The target is a catechol 2,3-dioxygenase-like lactoylglutathione lyase family enzyme from Gammaproteobacteria, or possibly one domain of it: MISRIDHIVLTVADIEQSVQFYVKVLGMEEVTFGNGRRAVKFGNQKINFQTIGQELRNHSLEGSGDLCLITNWKLEDVIAHLESNQVNLLEGPVEKSGANGMITSIYFNDLDNNLVEVSRYIDQEQSDL

The starting design is a 63-residue minibinder: QPNWAAQQPYFEATREVRRAIVAAKDKELMAELERIAKVLGPSEEGLRKLRELLEKFKKKHGQ

Modelled complex:
Amino acid sequence: MISRIDHIVLTVADIEQSVQFYVKVLGMEEVTFGNGRRAVKFGNQKINFQTIGQELRNHSLEGSGDLCLITNWKLEDVIAHLESNQVNLLEGPVEKSGANGMITSIYFNDLDNNLVEVSRYIDQEQSDL
Amino acid sequence: QPNWAAQQPYFEATREVRRAIVAAKDKELMAELERIAKVLGPSEEGLRKLRELLEKFKKKHGQ
Repeated sequence: MISRIDHIVLTVADIEQSVQFYVKVLGMEEVTFGNGRRAVKFGNQKINFQTIGQELRNHSLEGSGDLCLITNWKLEDVIAHLESNQVNLLEGPVEKSGANGMITSIYFNDLDNNLVEVSRYIDQEQSDL
Repeated sequence: QPNWAAQQPYFEATREVRRAIVAAKDKELMAELERIAKVLGPSEEGLRKLRELLEKFKKKHGQ
């Protein structure tokens, strides 16, 4: 029945600033759709943004977001990129269970304390060697 | 490169005032908030205007 996530919605204080954060920090592609709404795209997925109360049926608050993103970069390169953008890690590197096996993960907050996990599958790490 | 940590007071103030305005359903103050975010953003003037807006909200809504 369901094949994949198409997009999620994060609740943020300032949509344009969140777009810039995800573009600069995570290399996502900025997108404008509908009547000028701003979002970010990565792979075959999108993150849309709302401000609190903007989408009446969406009850999520700033900080309610919790997402795991898979990277093809070596994690040490992601960590260096986060540091160059003055983003502090909350945790990691640490081994966790992903949907399709074991992953190595790092964690940080976005501008509104939504939780962002960036991960590599461990078998892919071994192929980097 | 934005200094995200230096901008945290702006995001904190924006979250505080937006939540208050949404709870009060005040369309006039919401429009003021959106103008501040759009025109000024996370500048020092933007932060000052957000703090002024919060005080305006408190006076209007019985603080």

The site on the target combines helix residues (Gln17, Gln20, Phe21, Lys24, Val25, Asn85) with loop residues (Ala13, Asp14, Thr51, Ile52, Gly53, Glu62, Gln86, Val87, Leu111, Asp112). It offers hydrophobic surface alongside polar and charged groups, and the binder meets it mainly with its first helix.

All structures and outcomes here are computed predictions, and none comes from an assay. Each design is made from, and compared with, the best one so far, called the reference, which at first is the starting design.

## Design 1: position 2

What happens when binder proline 2 is changed to valine?

Prediction: The replacement is tolerated, with no real change in standing. Pro2, in the loop before the first helix, rests against target Lys24, while valine only grazes Lys24, Asn85 and Gln86. The proline contact seems to contribute little. The reference is unchanged.

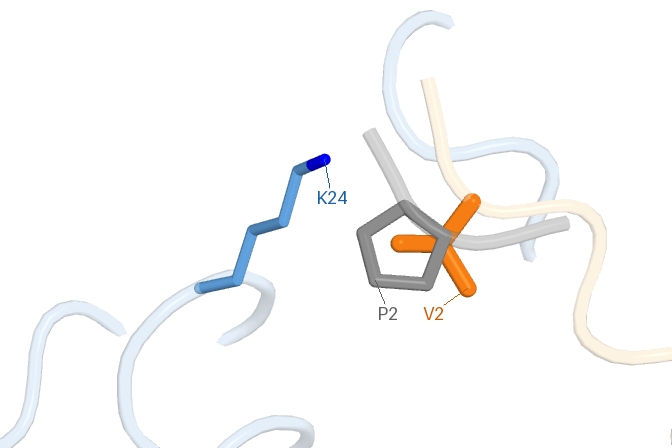
Proline 2 to valine beside target Lys24, with the old side chain gray, the new one orange and target residues blue. Each close-up shows one of several predicted models, with close polar atoms joined by dashes; the text goes by what most predictions agree on, which may be fewer bonds.

## Design 2: positions 2, 15 and 37

What comes of changing proline 2 to glutamine, arginine 15 to methionine and alanine 37 to glutamate together?

Prediction: The design is far inferior by the score, and no reliable bound structure emerges. In the reference, Arg15 on the first helix lies against target Ala13 and Glu62, hydrogen bonds to the Leu111 backbone and forms a salt bridge with Asp112. Methionine cannot supply those polar interactions, and Glu37 would add negative charge near target Asp14. Either could hurt, but the effects of the three replacements cannot be separated.

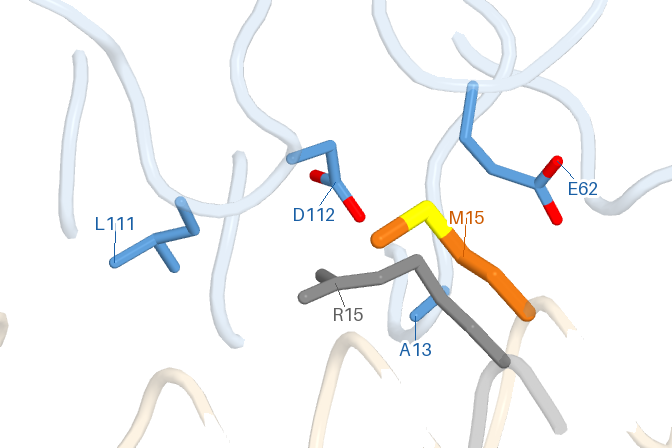
Arginine 15 to methionine, with target Ala13, Glu62, Leu111 and Asp112.

## Design 3: position 7

How does the binder respond to changing glutamine 7 to alanine?

Prediction: It performs about the same in silico. Gln7, on the first helix, only brushes target Gln17, and alanine makes no lasting contact. Binder Trp4 also loses its hydrogen bond to the target's Asn85 backbone, and binder Phe11 leaves Asp14, apparently at little cost. The replacement is not kept.

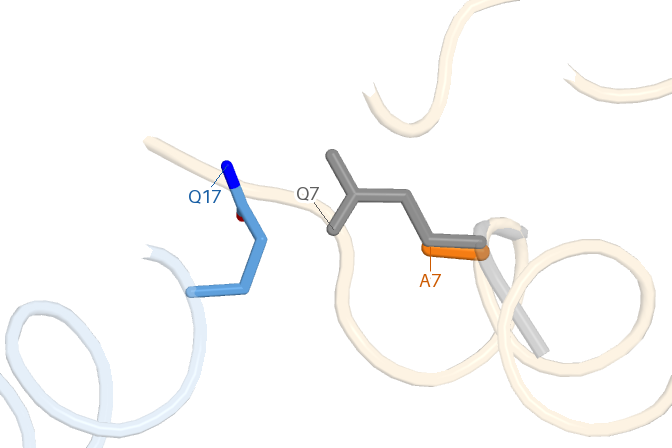
Glutamine 7 to alanine, near target Gln17.

## Design 4: position 19

What is the effect of changing arginine 19 to valine?

Prediction: Binding is predicted to diminish sharply. Arg19 reaches from the first helix to form a salt bridge with target Glu62. Valine is short and uncharged, and with it the complex cannot be modelled with confidence, which suggests that the charge pair helps hold the binder in place.

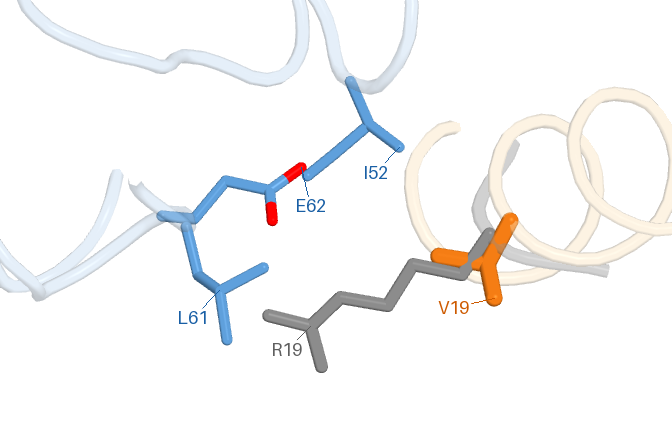
Arginine 19 to valine, with target Ile52, Leu61 and Glu62.

## Design 5: position 15

How does changing arginine 15 to histidine fare?

Prediction: This design underperforms badly in silico, with no dependable placement on the target. Histidine can donate hydrogen bonds, but it is shorter than arginine and mostly neutral at physiological pH. It probably cannot reproduce the combined hold on target Asp112 and the Leu111 backbone.

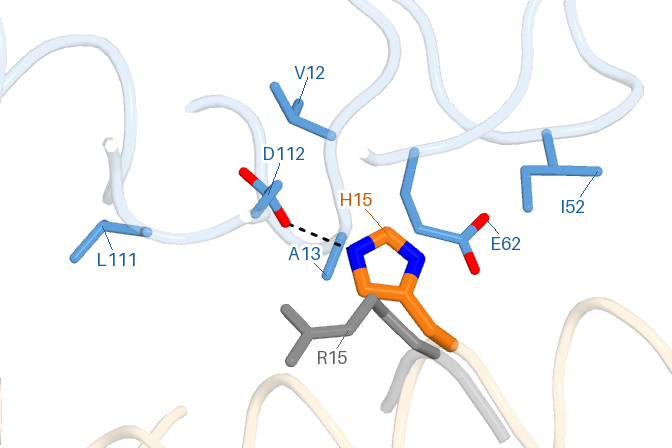
Arginine 15 to histidine, with target residues including Ala13, Glu62, Leu111 and Asp112.

## Design 6: position 37

What follows from changing alanine 37 to isoleucine?

Prediction: The design outperforms the reference in silico. Ala37, on the second helix, hardly reaches target Asp14, whereas isoleucine packs against it. The larger side chain likely fills spare room next to a residue that binder Tyr10 and Phe11 already contact. Ile37 is carried forward, and this design becomes the reference.

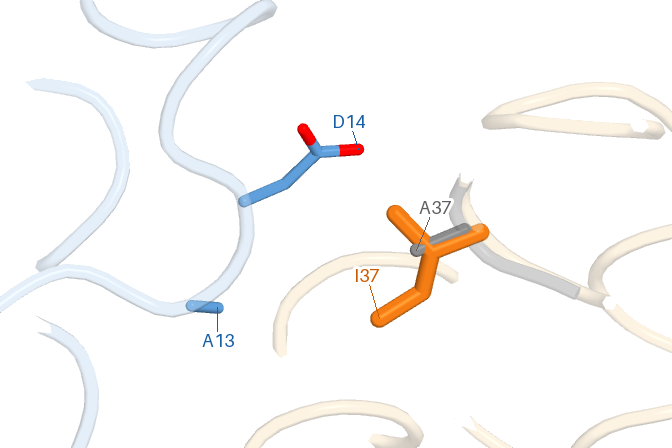
Alanine 37 to isoleucine, with target Ala13 and Asp14.

## Design 7: position 14

What does changing threonine 14 to valine do?

Prediction: The score is essentially unchanged. These side chains are similar in shape, and both sit against target Ala13 from the first helix. The threonine hydroxyl appears unnecessary for contact with this small nonpolar residue. Design 6 remains the reference.

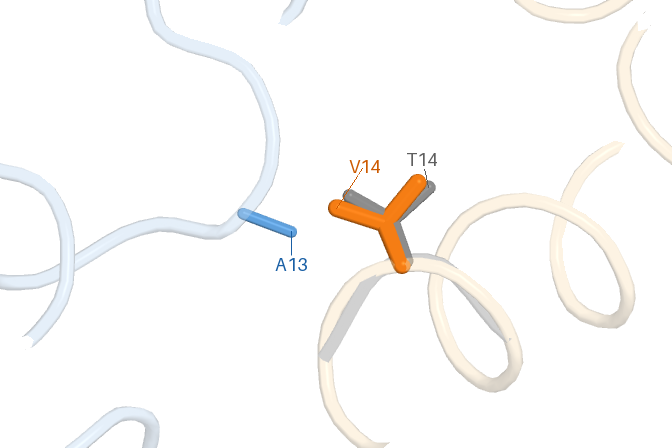
Threonine 14 to valine, against target Ala13.

## Design 8: position 11

What happens when phenylalanine 11 is changed to arginine?

Prediction: The replacement is predicted to be damaging. Phe11, on the first helix, covers target Asp14, Gln17 and Leu111. Arginine keeps the latter two and hydrogen bonds to the Leu111 backbone, but leaves Asp14 despite their opposite charges.

Elsewhere on the binder, Gln8 loses the hydrogen bond it makes to that backbone in the reference, Ile37 leaves Asp14 and Asn3 no longer packs against Gln86. New contacts from Gln7 to target Gln17 and Val22 to target Gly53 do not compensate. A broad ring seems to fit here better than a flexible charged chain.

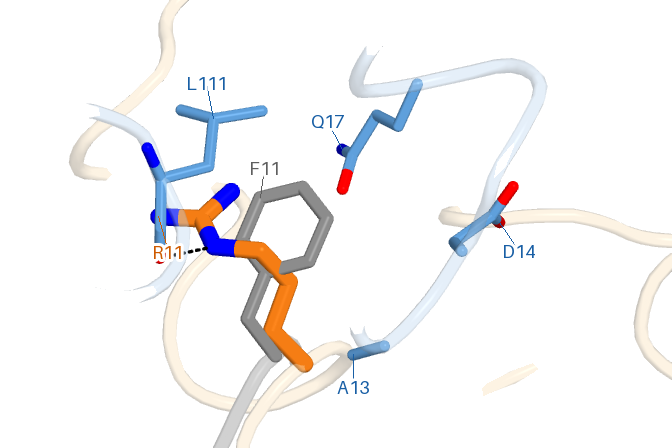
Phenylalanine 11 to arginine, with target Ala13, Asp14, Gln17 and Leu111.

## Design 9: positions 2, 3 and 22

What results from changing proline 2 to glutamate, asparagine 3 to glutamate and valine 22 to alanine?

Prediction: The combination is predicted to be severely damaging. Position 2 leaves target Lys24, position 3 gives up its hydrogen bond and packing with Gln86, and both glutamates merely skim Gln86. Ala22, on the first helix, still meets target Ile52 with a smaller side chain. The binder's Gln8 bond to Leu111 and Phe11 contact with Asp14 also vanish. Added negative charge or reduced hydrophobic bulk could be responsible, but neither is isolated.

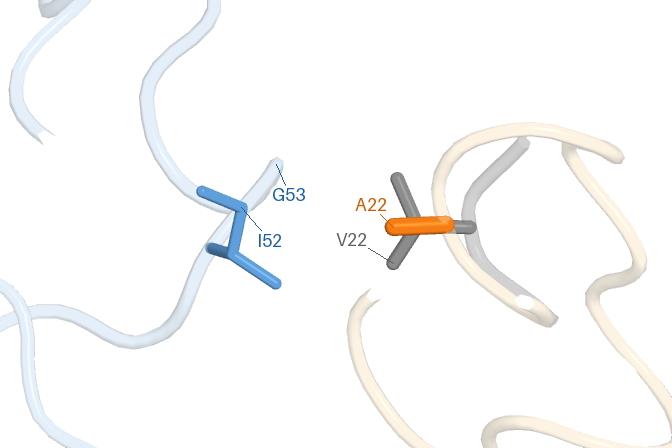
Valine 22 to alanine, with target Ile52 and Gly53.

## Design 10: position 39

How does changing valine 39 to glutamate turn out?

Prediction: It is predicted to be tolerated, without gain or loss. Neither side chain makes a persistent contact with the target from this spot on the second helix, which probably explains why a new charge matters so little. The reference keeps Val39.

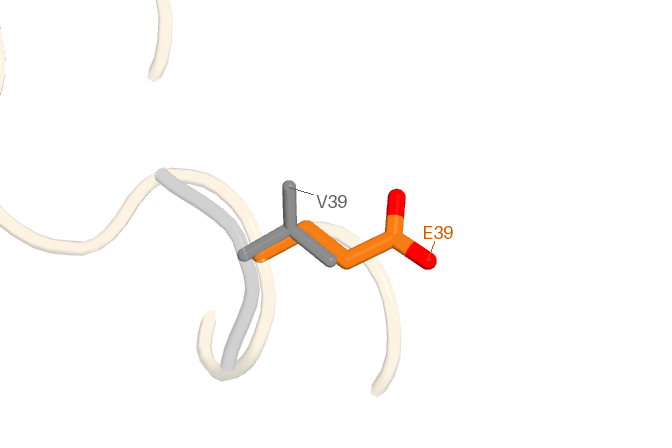
Valine 39 to glutamate, with no target residue close enough to be drawn.

## Design 11: position 42

What is the outcome of changing proline 42 to serine?

Prediction: By the score, the design is greatly inferior. Pro42, in a loop after the second helix, presses against target Gln17, which serine scarcely reaches. Binder Ile37 also loses its packing on Asp14, as does Asn3 on Gln86. Proline restricts backbone motion, so it may both supply a contact and keep the neighbouring helix positioned.

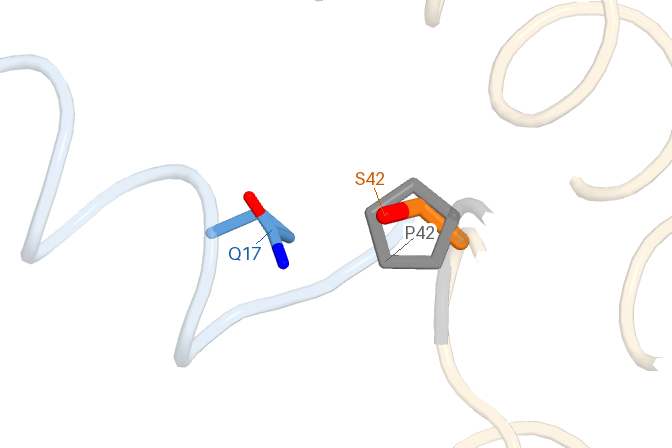
Proline 42 to serine, beside target Gln17.

## Design 12: positions 2, 14 and 30

What comes of changing proline 2 to valine, threonine 14 to valine and methionine 30 to leucine together?

Prediction: The combination is predicted to boost binding. Val2 trades packing on target Lys24 for glancing contact with Lys24, Asn85 and Gln86, and binder Asn3 stops packing against Gln86. Val14 stays against Ala13, while position 30, on the second helix, has no stable target contact before or after.

These contacts do not explain the gain. Each valine alone is neutral in an earlier design, but Leu30 is never tested alone, so the credit belongs to the set. All three are carried forward in the new reference.

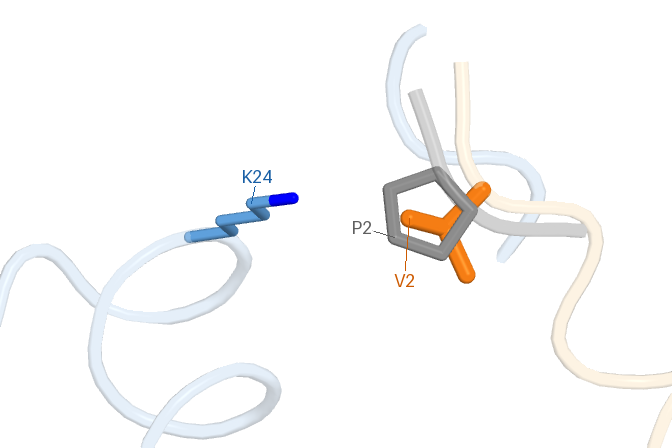
Proline 2 to valine, beside target Lys24.

## Design 13: positions 15, 19 and 37

What follows from changing arginine 15 to glutamine, arginine 19 to phenylalanine and isoleucine 37 to threonine?

Prediction: The design underperforms by a wide margin in silico. Gln15 still touches target Glu62 and hydrogen bonds to Asp112, but lacks the salt bridge and the bond to the Leu111 backbone. Phe19 loses Glu62, and Thr37 only brushes Asp14. Binder Trp4 and Gln8 lose their backbone hydrogen bonds, although Asn3 and Trp4 gain some packing. Removing both positive charges is a plausible cause, but no single replacement can be blamed.

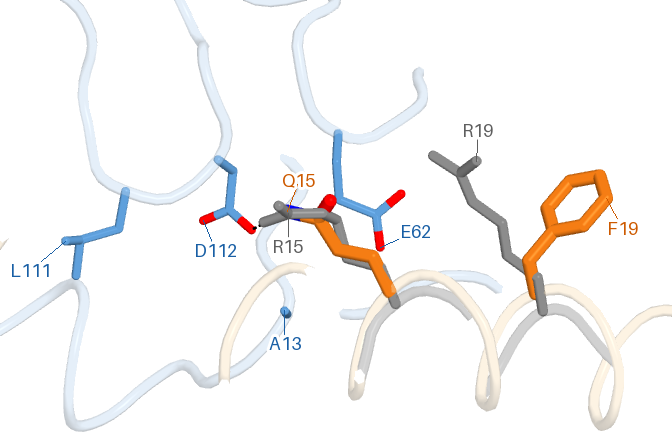
Arginine 15 to glutamine and arginine 19 to phenylalanine, with target Ala13, Glu62, Leu111 and Asp112.

## Design 14: position 15

What does changing arginine 15 to asparagine do?

Prediction: A large drop in binding is predicted. Asparagine lies against target Ala13 and Glu62 and hydrogen bonds to Asp112, but forms neither the salt bridge nor the bond to Leu111. Binder Trp4 picks up target Gln20, while both it and Gln8 lose their backbone hydrogen bonds. As with histidine, polarity seems a poor substitute for arginine's charge and reach.

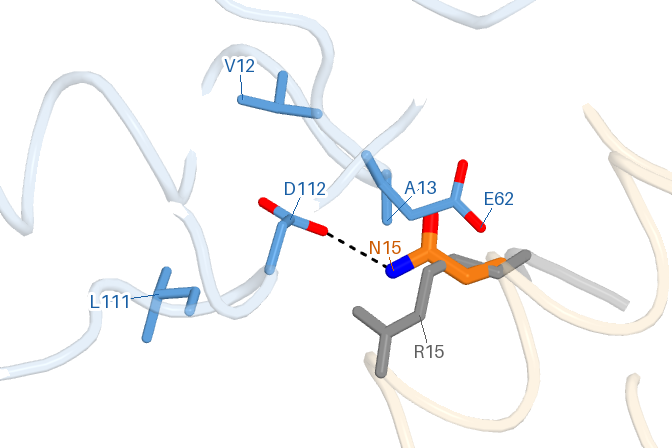
Arginine 15 to asparagine, with target residues including Ala13, Glu62, Leu111 and Asp112.

## Design 15: position 19

How does the binder respond to changing arginine 19 to glutamate?

Prediction: It is far inferior by the score. The salt bridge with target Glu62 disappears and Glu19 finds no lasting partner, while binder Trp4 gains contact with Gln20. Like charges may repel, but neutral valine also fares very poorly here, so losing the attraction may be explanation enough.

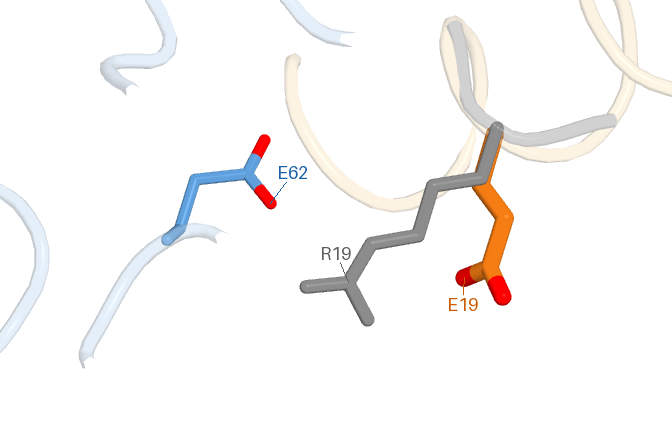
Arginine 19 to glutamate, near target Glu62.

## Design 16: positions 15, 18 and 19

What results from changing arginine 15 to serine, arginine 18 to asparagine and arginine 19 to phenylalanine?

Prediction: These replacements are predicted to be highly damaging, and the bound arrangement becomes uncertain. In the reference, Arg18 hydrogen bonds to the target's Ala13 backbone and lies along Thr51 and Ile52. Its own importance cannot be judged, because the arginines that pair with Asp112 and Glu62 are removed with it.

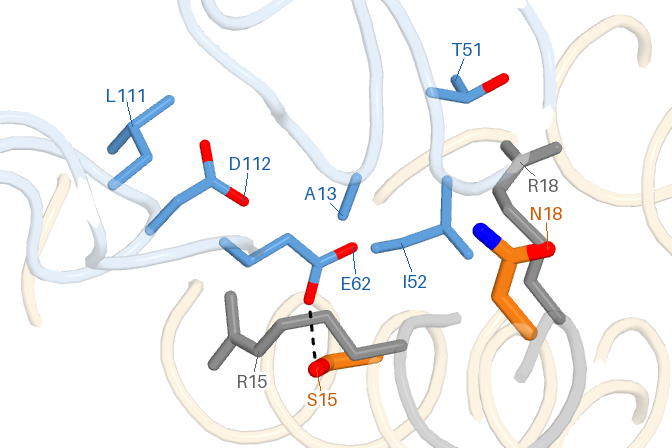
Arginine 15 to serine and arginine 18 to asparagine, with target Ala13, Thr51, Ile52, Glu62, Leu111 and Asp112.

## Design 17: position 11

What is the effect of changing phenylalanine 11 to valine?

Prediction: The design underperforms heavily in silico. Valine keeps target Leu111 but reaches neither Asp14 nor Gln17. Binder Ile37 also leaves Asp14, and Trp4 and Gln8 lose their backbone hydrogen bonds, although Trp4 adds packing on Gln20, Lys24 and Asn85. A small hydrophobic residue apparently cannot span this patch.

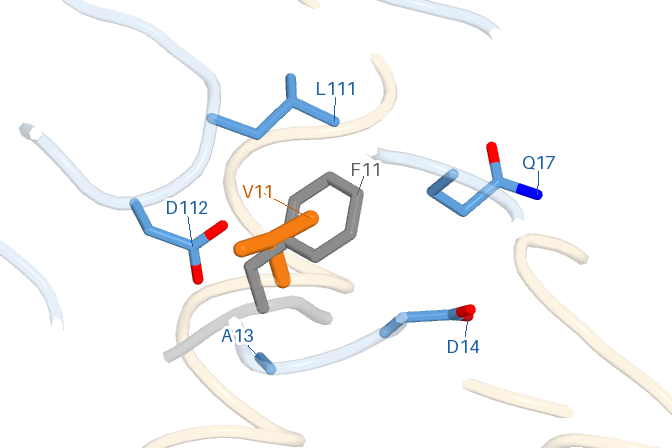
Phenylalanine 11 to valine, with target Ala13, Asp14, Gln17, Leu111 and Asp112.

## Design 18: position 11

How does changing phenylalanine 11 to methionine fare?

Prediction: It is predicted to diminish binding, though less severely than valine. Methionine retains target Asp14 and Leu111 but loses Gln17. Binder Gln7 gains a hydrogen bond to Gln17, and Trp4 adds Gln20 and Lys24, without making up the difference. Like arginine, methionine covers part of the patch, suggesting that length only partly substitutes for the ring's breadth.

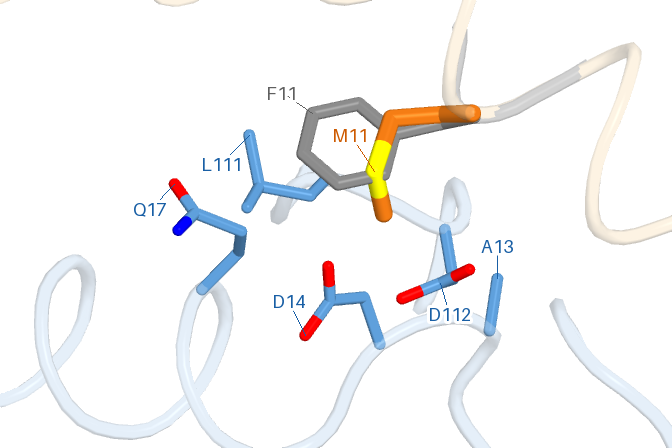
Phenylalanine 11 to methionine, with target Ala13, Asp14, Gln17, Leu111 and Asp112.

## Design 19: position 19

What happens when arginine 19 is changed to isoleucine?

Prediction: Binding is predicted to fall steeply. Isoleucine makes no sustained contact with the target, and binder Gln8 loses its bond to the Leu111 backbone. Binder Arg15 now forms a salt bridge with Glu62, and Asn3 and Trp4 gain packing, but these do not rescue the design. Position 19 seems to need its own positive charge.

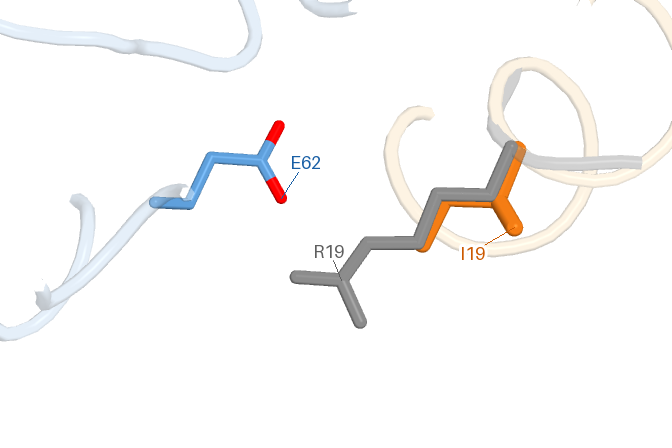
Arginine 19 to isoleucine, near target Glu62.

## The resulting binder

Design 12 is the best overall, far superior to the starting design by the score and with a confidently predicted interface. It carries proline 2 to valine, threonine 14 to valine, methionine 30 to leucine and alanine 37 to isoleucine.

Its sequence is: QVNWAAQQPYFEAVREVRRAIVAAKDKELLAELERIIKVLGPSEEGLRKLRELLEKFKKKHGQ

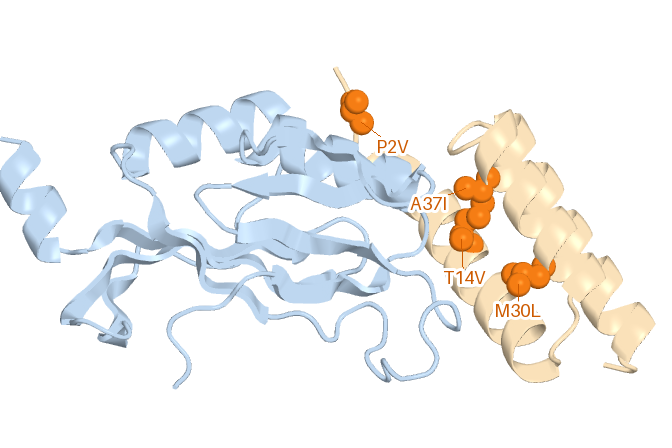
The whole final complex, with the target pale blue, the binder pale orange and the side chains that differ from the start as orange spheres.

## What this target wants

The predictions favor long, positively charged side chains facing the target's acidic loop residues: binder Arg15 for Asp112 and the Leu111 backbone, and Arg19 for Glu62. They also favor a broad aromatic ring at position 11 across target Asp14, Gln17 and Leu111, proline at 42 against Gln17, and the hydrophobic bulk of isoleucine at 37 against Asp14.

The modelled interface also includes binder Trp4 on Phe21, Val25 and Leu111, Gln8 at the Leu111 backbone, Tyr10 on Asp14, Arg18 along Ala13, Thr51 and Ile52, and Val22 on Ile52. None of these is replaced alone, so their individual worth is unknown. Binder positions 2, 7, 14 and 39 each accept the single replacement tried, and valines at 2 and 14 are favored in company with Leu30.

The predictions argue against neutral side chains at 15 or 19, an acidic one at 19, smaller or more flexible ones at 11, and serine at 42. Contacts gained elsewhere do not repay the loss of these anchors.